# A minibinder for a Pyrodictiaceae C2H2-type domain

A lone phenylalanine sits in a loop near the start of the target, a C2H2-type domain-containing protein from Pyrodictiaceae. Beyond it, the site spreads across helices that mix greasy and charged side chains.

Target sequence: MNQHRPFSNMLPRIVELVARAAAGLKYDVKEYVASESIAAILTSLIDELTKTIVEEDEGVIRCGLCGRGPFTRKGLYLHLKRVHARQIEELVLSELEHRVWVMKNKLNS

Starting binder, 90 residues: DKAIEEIAELIKEFLKINRELRKAAKQGNLEEAKKLAKEQLKLLIKIFELRRKNPSIDKEDFFSAFFRFIISEESAKELAKEEKEEEEKQ

Modelled complex:
């Protein structure tokens, strides 16, 4: 039986990885992605996104997507998953498409 | 549809190269692994280019299928299990 919501939601695992990265929790893209080249692209992409998603000033952590805070690291993790899941999905997918496009242009130059 | 069939064939080739890449890496053959990784990136570019040129292909369907192919079967089972457990808690 192929008809159930959990299997069609493979993209939410990307949200989990981003939330873990933003919170400073351990994460490993290679546990979930079988391709080393895709894992490298996603790892670099996630690291860059966390620079935007996490705003830290003098130890005070705020969400860079909506400005809410202060958060603990765990609080930010939960906030991102509960409030910004779809926004994070779109950010990851858009950036992945962009990086693939940049790679195409470099190969053509 | 012809574009969908072409994308499916490219994903199959992507997975074939992925198996060869993992074999080369396990054997410590770094030069072969680098060569295969570059070939895999070229296929990735073709796959995304075809999706971009064919906007009738739904973005969410494309990415769900793409990530389903590149996520290990073991990881896919763990994700489904975790999602089911979270639903039961809600």
């Amino acid at each position: 039986m192929n008809q159930h919501r959990p299997f069609s939601n493979m993209l939410p695992r990307i949200v989990e990885l981003v939330a873990r990265a933003a919170a400073g929790l351990k994460y490993d893209v290679k546990e979930y992605v079988a391709s080393e080249s895709i894992a490298a692209i996603l790892t670099s992409l996630i690291d860059e996104l966390t620079k935007t998603i996490v705003e830290e000033d003098e130890g005070v952590i705020r969400c860079g997507l909506c400005g809410r805070g202060p958060f603990t690291r765990k609080g930010l993790y939960l906030h991102l998953k509960r409030v910004h899941a779809r926004q994070i999905e779109e950010l990851v997918l858009s950036e992945l498409e962009h990086r693939v496009w940049v790679m195409k242009n470099k190969l053509n130059s | 549809d012809k574009a969908i069939e072409e994308i499916a064939e490219l994903i199959k080739e992507f997975l074939k190269i992925n198996r060869e890449l993992r074999k080369a890496a396990k054997q410590g053959n770094l030069e072969e692994a680098k060569k295969l990784a570059k070939e895999q990136l070229k296929l990735l570019i073709k796959i995304f280019e075809l999706r971009r040129k064919n906007p009738s292909i739904d973005k969410e369907d494309f990415f769900s299928a793409f990530f389903r192919f590149i996520i290990s079967e073991e990881s896919a089972k763990e994700l489904a299990k975790e999602e089911k457990e979270e639903e039961e808690k809600q």

The structures and binding effects described here may be believable, but all are computed and none is measured. Each mutant edits the binder's running best and is compared with it.

## Binder helices 2 and 4

What comes of changing leucine 41 to valine and phenylalanine 48 to isoleucine? Predicted binding is reduced. In helix 2, Leu41 only grazes the target's Met103, while Phe48 lies against its Leu96, Glu97 and Val100. The mutant has no reliable pose, so lost bulk is only a possible explanation.

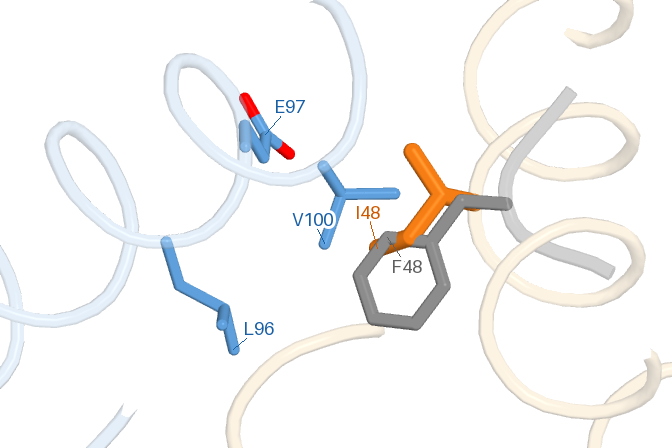
Phenylalanine 48 to isoleucine, with the old side chain gray, the new one orange and target Leu96, Glu97 and Val100 blue. In every panel, a dashed line is a polar contact in that particular model; a bond that most other predictions lack is treated as absent in the text.

How does serine 75 to glycine fare? It scores far above the start and becomes the running best. In helix 4, Ser75 hydrogen-bonds to the backbone of target Glu31 and rests on Tyr32, which glycine merely brushes. The pose shifts, and binder Arg22 gains a salt bridge with target Glu36. Removing the side chain may let the binder settle more favorably.

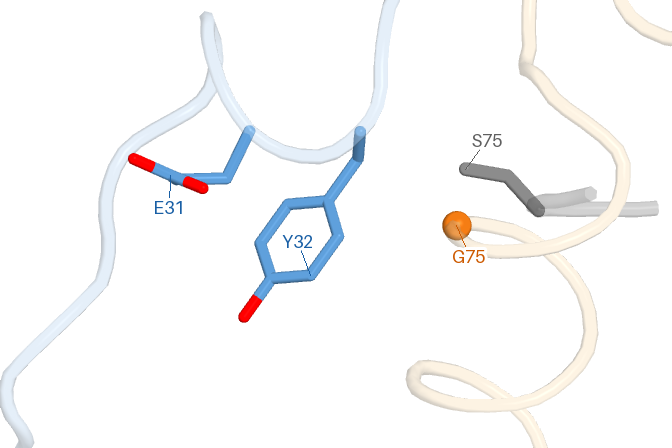
Serine 75 to glycine, beside target Glu31 and Tyr32.

What about phenylalanine 48 to leucine with glutamate 88 to tryptophan? The pair is expected to hurt badly, and it yields no dependable pose. Glu88, in helix 5, has no lasting target contact to lose. Suspicion again falls on removing the ring from target Leu96 and Val100, though neither Phe48 edit is tested alone.

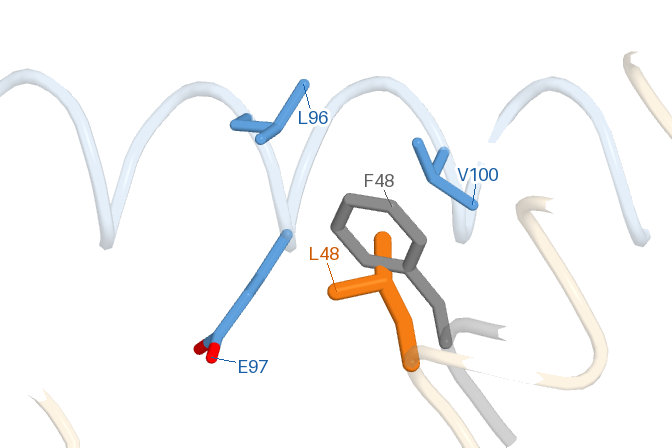
Phenylalanine 48 to leucine, beside target Leu96, Glu97 and Val100.

What does glutamate 74 to lysine do? This mutant is less likely to bind, by the model. Glu74, in helix 4, holds no steady contact, whereas lysine forms a salt bridge with target Glu31. However, the pose moves and binder Arg22 loses target Glu36, so the new charge pair may cost more than it brings.

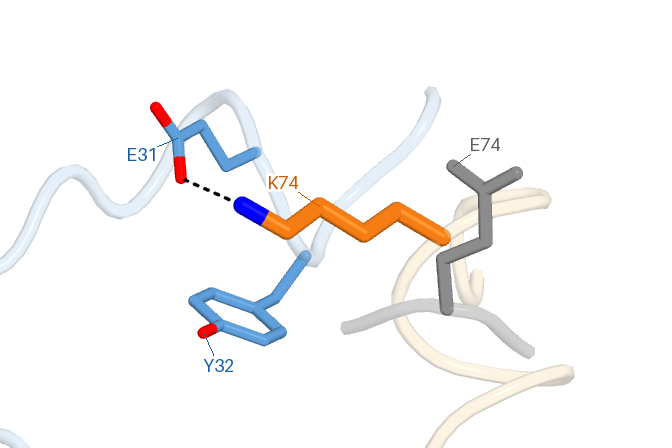
Glutamate 74 to lysine, near target Glu31 and Tyr32.

And isoleucine 45 to threonine with glutamate 85 to tyrosine? Predicted binding falls sharply, and the model cannot place the binder with confidence. Ile45, in helix 2, packs against target Lys104 and Leu107, while Glu85, in helix 5, has no steady partner. Smaller, polar threonine plausibly suits that greasy contact poorly, but the tyrosine could also contribute.

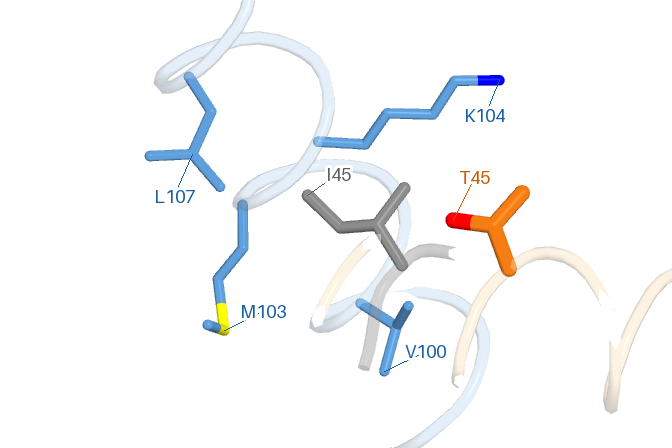
Isoleucine 45 to threonine, among target Val100, Met103, Lys104 and Leu107.

## Binder helices 1 to 3 and the target's loops

What follows from asparagine 18 to glutamine and arginine 22 to serine? Together they are predicted to destabilize the complex greatly. In helix 1, Gln18 keeps the asparagine's hydrogen bonds to target Ser35 and the backbone of Ala34. Ser22, short and uncharged, gives up the salt bridge with target Glu36, the likelier source of the damage.

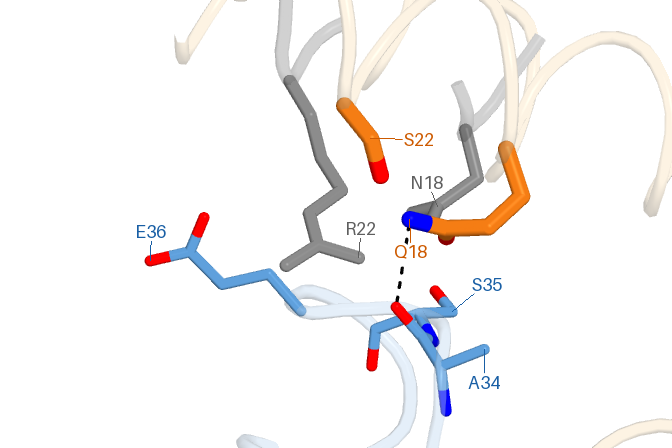
Asparagine 18 to glutamine and arginine 22 to serine, by target Ala34, Ser35 and Glu36.

How do serine 64 to asparagine and serine 72 to threonine compare? They are expected to help, and both join the running best. In helix 3, Ser64 hardly reaches the target, but asparagine packs on target Asn9 and hydrogen-bonds to the backbone of Met10 and Leu11. In the binder's following loop, Thr72 keeps a backbone hydrogen bond with target Tyr32 and adds packing on Val33 and Ala34. Either closer fit could explain the gain.

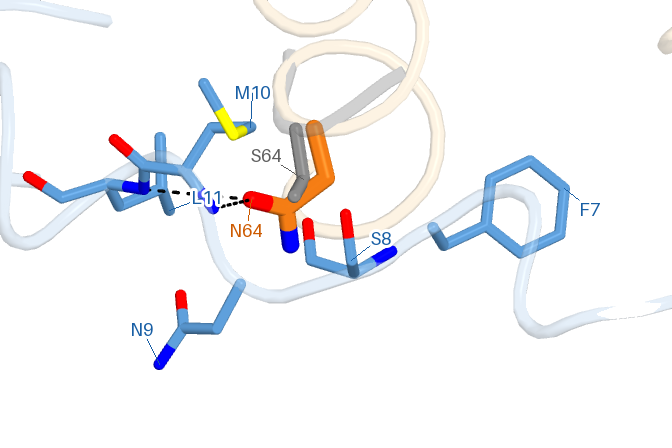
Serine 64 to asparagine, along target Phe7 through Leu11.

What happens with arginine 52 to tyrosine and phenylalanine 67 to threonine? The mutant scores far below the running best. In helix 2, Arg52 leans on target Trp101, a contact tyrosine does not keep. In helix 3, Phe67 covers target Leu11 and Ile14, whereas threonine meets Met10 and Ile14. A small polar group probably fills this hydrophobic patch poorly, though the two effects cannot be separated.

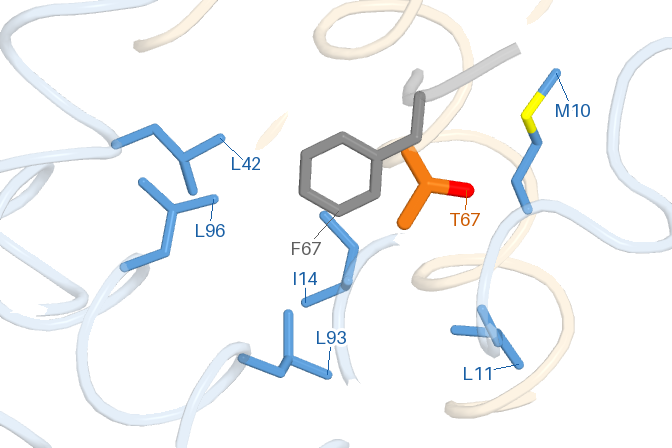
Phenylalanine 67 to threonine, with target Met10, Leu11, Ile14 and neighbors.

What if lysine 38 to arginine accompanies arginine 52 to leucine? Predicted binding is much reduced. Both sit in helix 2, where either residue at 38 only skims target Leu107. Leu52 loses target Trp101 and scarcely reaches Glu97. Replacing Arg52 is common to this mutant and the previous one, but these modest contact changes hardly explain so large a drop.

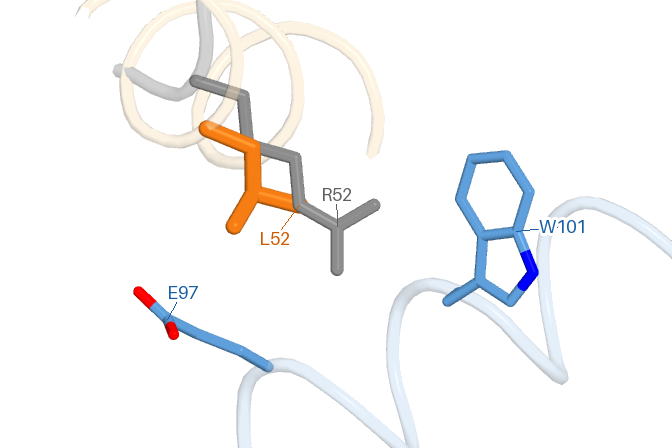
Arginine 52 to leucine, near target Glu97 and Trp101.

Where do lysine 59 to arginine and glutamate 82 to aspartate lead? They are predicted to stabilize the complex, and both are carried forward. Arg59, in helix 3, keeps the salt bridges to target Glu90 and Glu97 and the packing on Leu93, but drops a hydrogen bond to Ser94. Position 82, in helix 5, has no steady contact either way. Binder Asp58, Glu60 and Asp61 now pair with target Arg5, which may account for the gain, though neither edit alone can be credited.

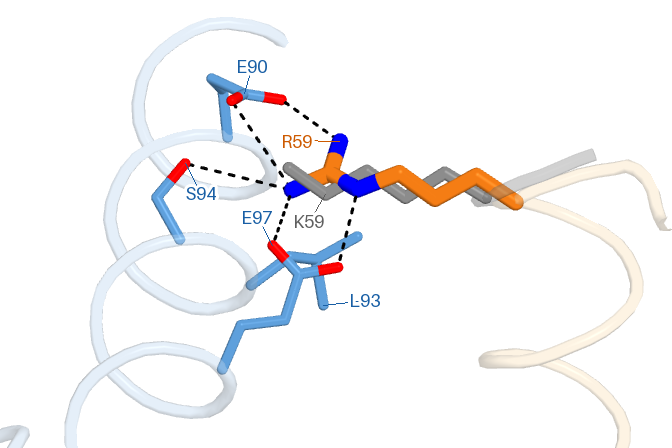
Lysine 59 to arginine, facing target Glu90, Leu93, Ser94 and Glu97.

## Binder helices 1, 4 and 5

How does asparagine 18 to glutamine do alongside glutamate 74 to lysine? It scores below the running best. Gln18 retains hydrogen bonds to target Ser35 and Glu36 but loses the one to Ala34, and Lys74 finds no steady partner. The salt bridges to target Arg5 disappear. Given its earlier result alone, the lysine is the likelier cause.

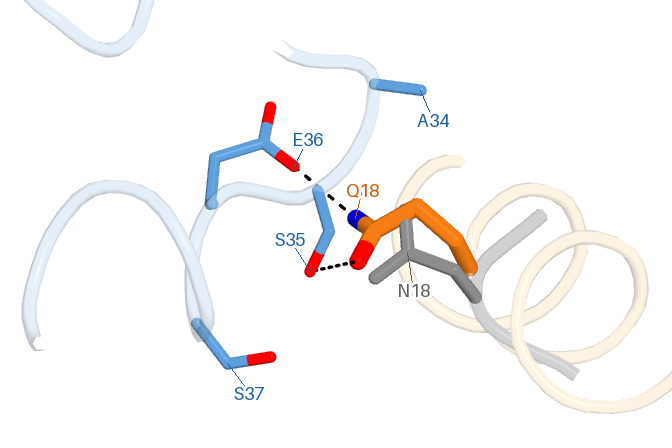
Asparagine 18 to glutamine, beside target Ala34 through Ser37.

What is the effect of leucine 79 to glycine? The mutant is far less likely to bind, by the model. Leu79, in helix 4, nestles among target Arg13, Glu16, Leu17 and Tyr32, while glycine only brushes Arg13 and Tyr32. Binder Asn18 and Arg22 also lose bonds to target Glu36, suggesting that the leucine steadies more than its own patch.

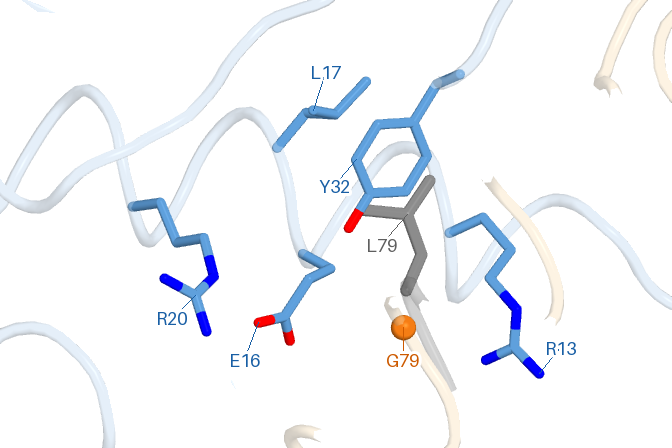
Leucine 79 to glycine, among target Arg13, Glu16, Leu17, Arg20 and Tyr32.

What about asparagine 18 to glutamine with alanine 25 to arginine? Predicted binding is essentially unchanged, and the edits are not kept. Gln18 again bonds to target Ser35 and Glu36, and position 25, also in helix 1, stays without a steady contact. Glutamine thus seems tolerable, which points to its partner edits in the earlier losses.

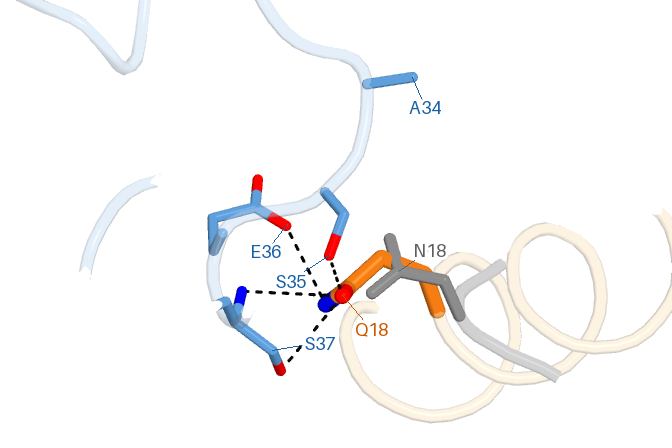
Asparagine 18 to glutamine, with target Ala34, Ser35, Glu36 and Ser37.

How does arginine 68 to serine combine with leucine 79 to glycine? The pair is expected to hurt severely. Arg68, in helix 3, lies on target Phe7 and Met10, while serine just grazes Met10, and Gly79 keeps no steady contact. The glycine causes a large predicted loss by itself, so the serine's share is unknown.

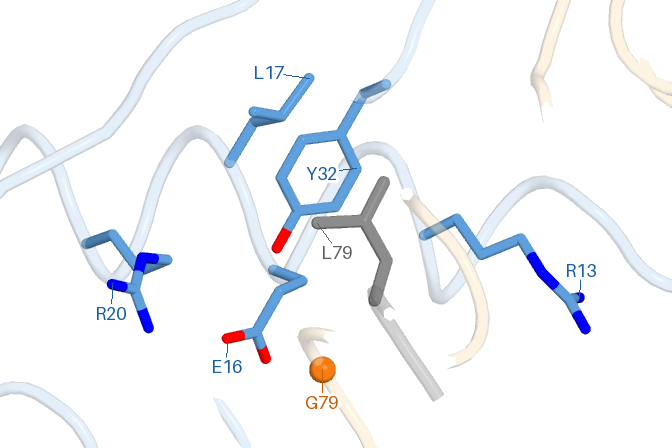
Leucine 79 to glycine, near target Arg13, Glu16, Leu17, Arg20 and Tyr32.

Does lysine 84 to alanine make a difference? It scores about level with the running best, which stays as it is. Neither side chain at this helix 5 position makes steady contact with the target, so there is probably little to gain or lose.

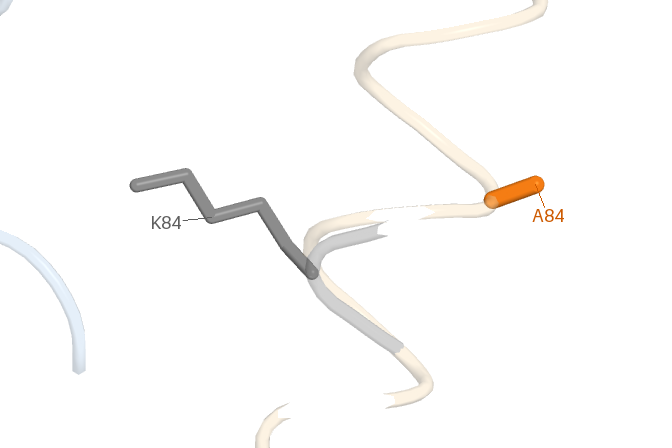
Lysine 84 to alanine, with the old binder laid onto the new pose and no target residue close enough to draw.

## The rings of helix 3 and the flanking helices

What does phenylalanine 69 to alanine bring? Predicted binding is reduced. Phe69, in helix 3, packs against the target's loop phenylalanine, Phe7, and alanine makes no lasting contact. Losing this pairing of rings probably loosens the hold on the loop.

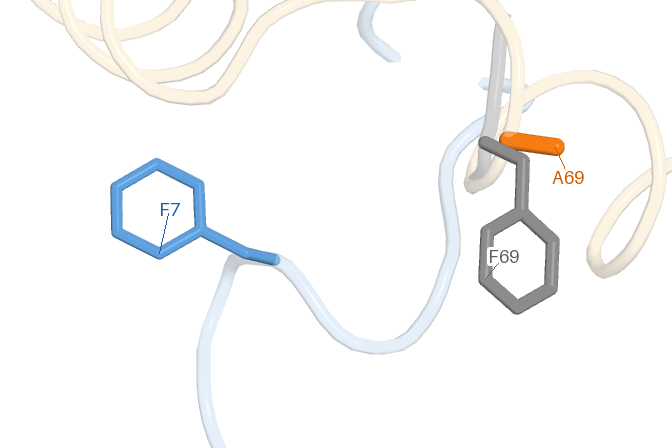
Phenylalanine 69 to alanine, beside target Phe7.

How about phenylalanine 63 to tyrosine with glutamate 74 to lysine? The model makes this mutant less likely to bind. Tyr63, in helix 3, keeps the packing on target Leu93 and Glu97 and adds a hydrogen bond to Glu97, while Lys74 pairs with target Glu31. Binder Asn18 and Arg22, however, lose bonds to target Glu36. Every mutant with Lys74 scores below its running best, so the tyrosine need not be at fault.

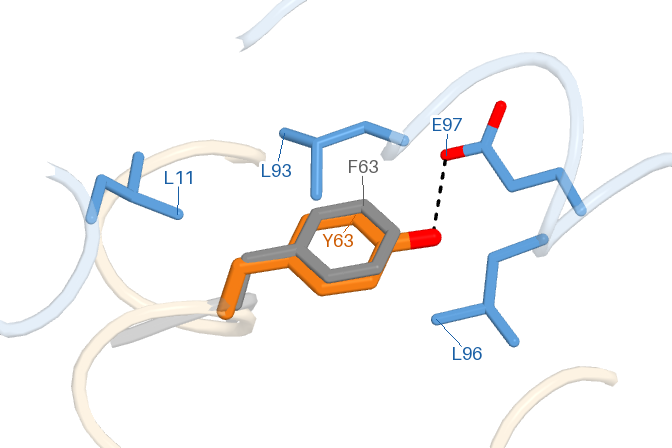
Phenylalanine 63 to tyrosine, with target Leu11, Leu93, Leu96 and Glu97.

What results from phenylalanine 67 to glutamate? It is predicted to destabilize the complex strongly. The ring sits on target Met10, Leu11 and Ile14, whereas glutamate meets Pro12 and Arg13 and hydrogen-bonds to the backbone of Arg13 and Ile14. As with threonine here, a polar group appears to be a poor substitute for hydrophobic cover.

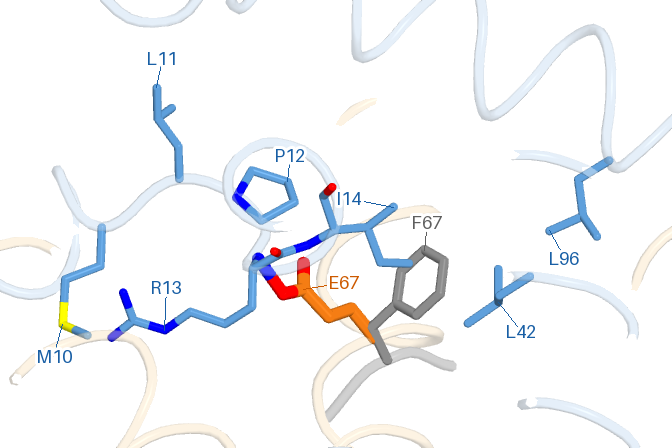
Phenylalanine 67 to glutamate, by target Met10 through Ile14.

And leucine 41 to isoleucine with leucine 79 to glycine? This mutant scores far below the running best. Ile41 packs on target Met103 as leucine does, but Gly79 retains only a faint touch on target Arg13. The emptied space at 79 is probably enough to explain the loss.

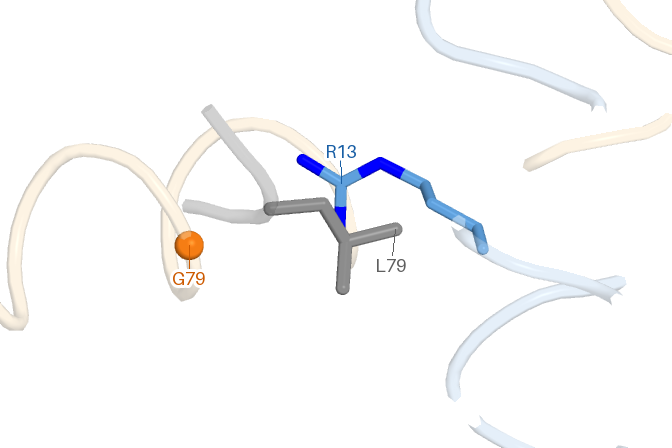
Leucine 79 to glycine near target Arg13, with the old binder laid onto the new pose.

## The whole interface

The overall best carries serine 75 to glycine, serine 64 to asparagine, serine 72 to threonine, lysine 59 to arginine and glutamate 82 to aspartate. It scores far above the start, and its predicted interface is confident.

Final binder: DKAIEEIAELIKEFLKINRELRKAAKQGNLEEAKKLAKEQLKLLIKIFELRRKNPSIDREDFFNAFFRFIITEEGAKELAKDEKEEEEKQ

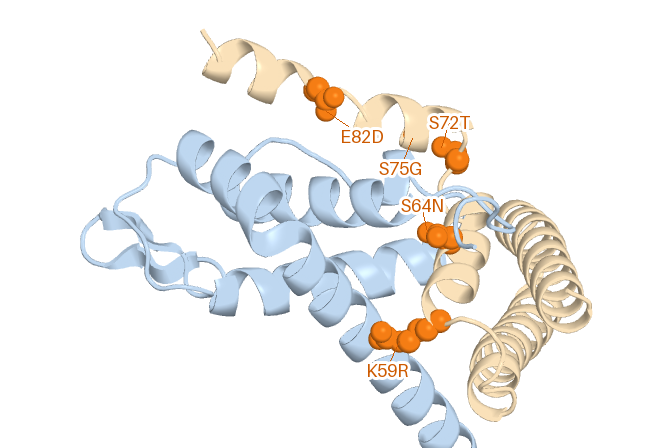
The whole final complex, with the target pale blue, the binder pale orange and side chains that differ from the start as orange spheres.

The predictions favor large hydrophobic side chains on the target's greasy patches. Single edits support binder Leu79 against target Leu17 and Tyr32, binder Phe67 against target Met10, Leu11 and Ile14, and binder Phe69 against target Phe7. Paired edits suggest, less firmly, keeping binder Phe48 and Ile45 along the target helix running from Leu96 to Leu107, and retaining binder Arg52.

Around these, the model favors binder Arg22 opposite target Glu36, binder Arg59 between target Glu90 and Glu97, and acidic residues near target Arg5. It prefers glycine to serine at binder position 75, accepts either amide at 18, and favors Asn64 with Thr72 along the target's loops. It disfavors stripping the side chains at binder positions 69 and 79, polar residues at 67, and lysine at 74, even when that lysine forms a new salt bridge.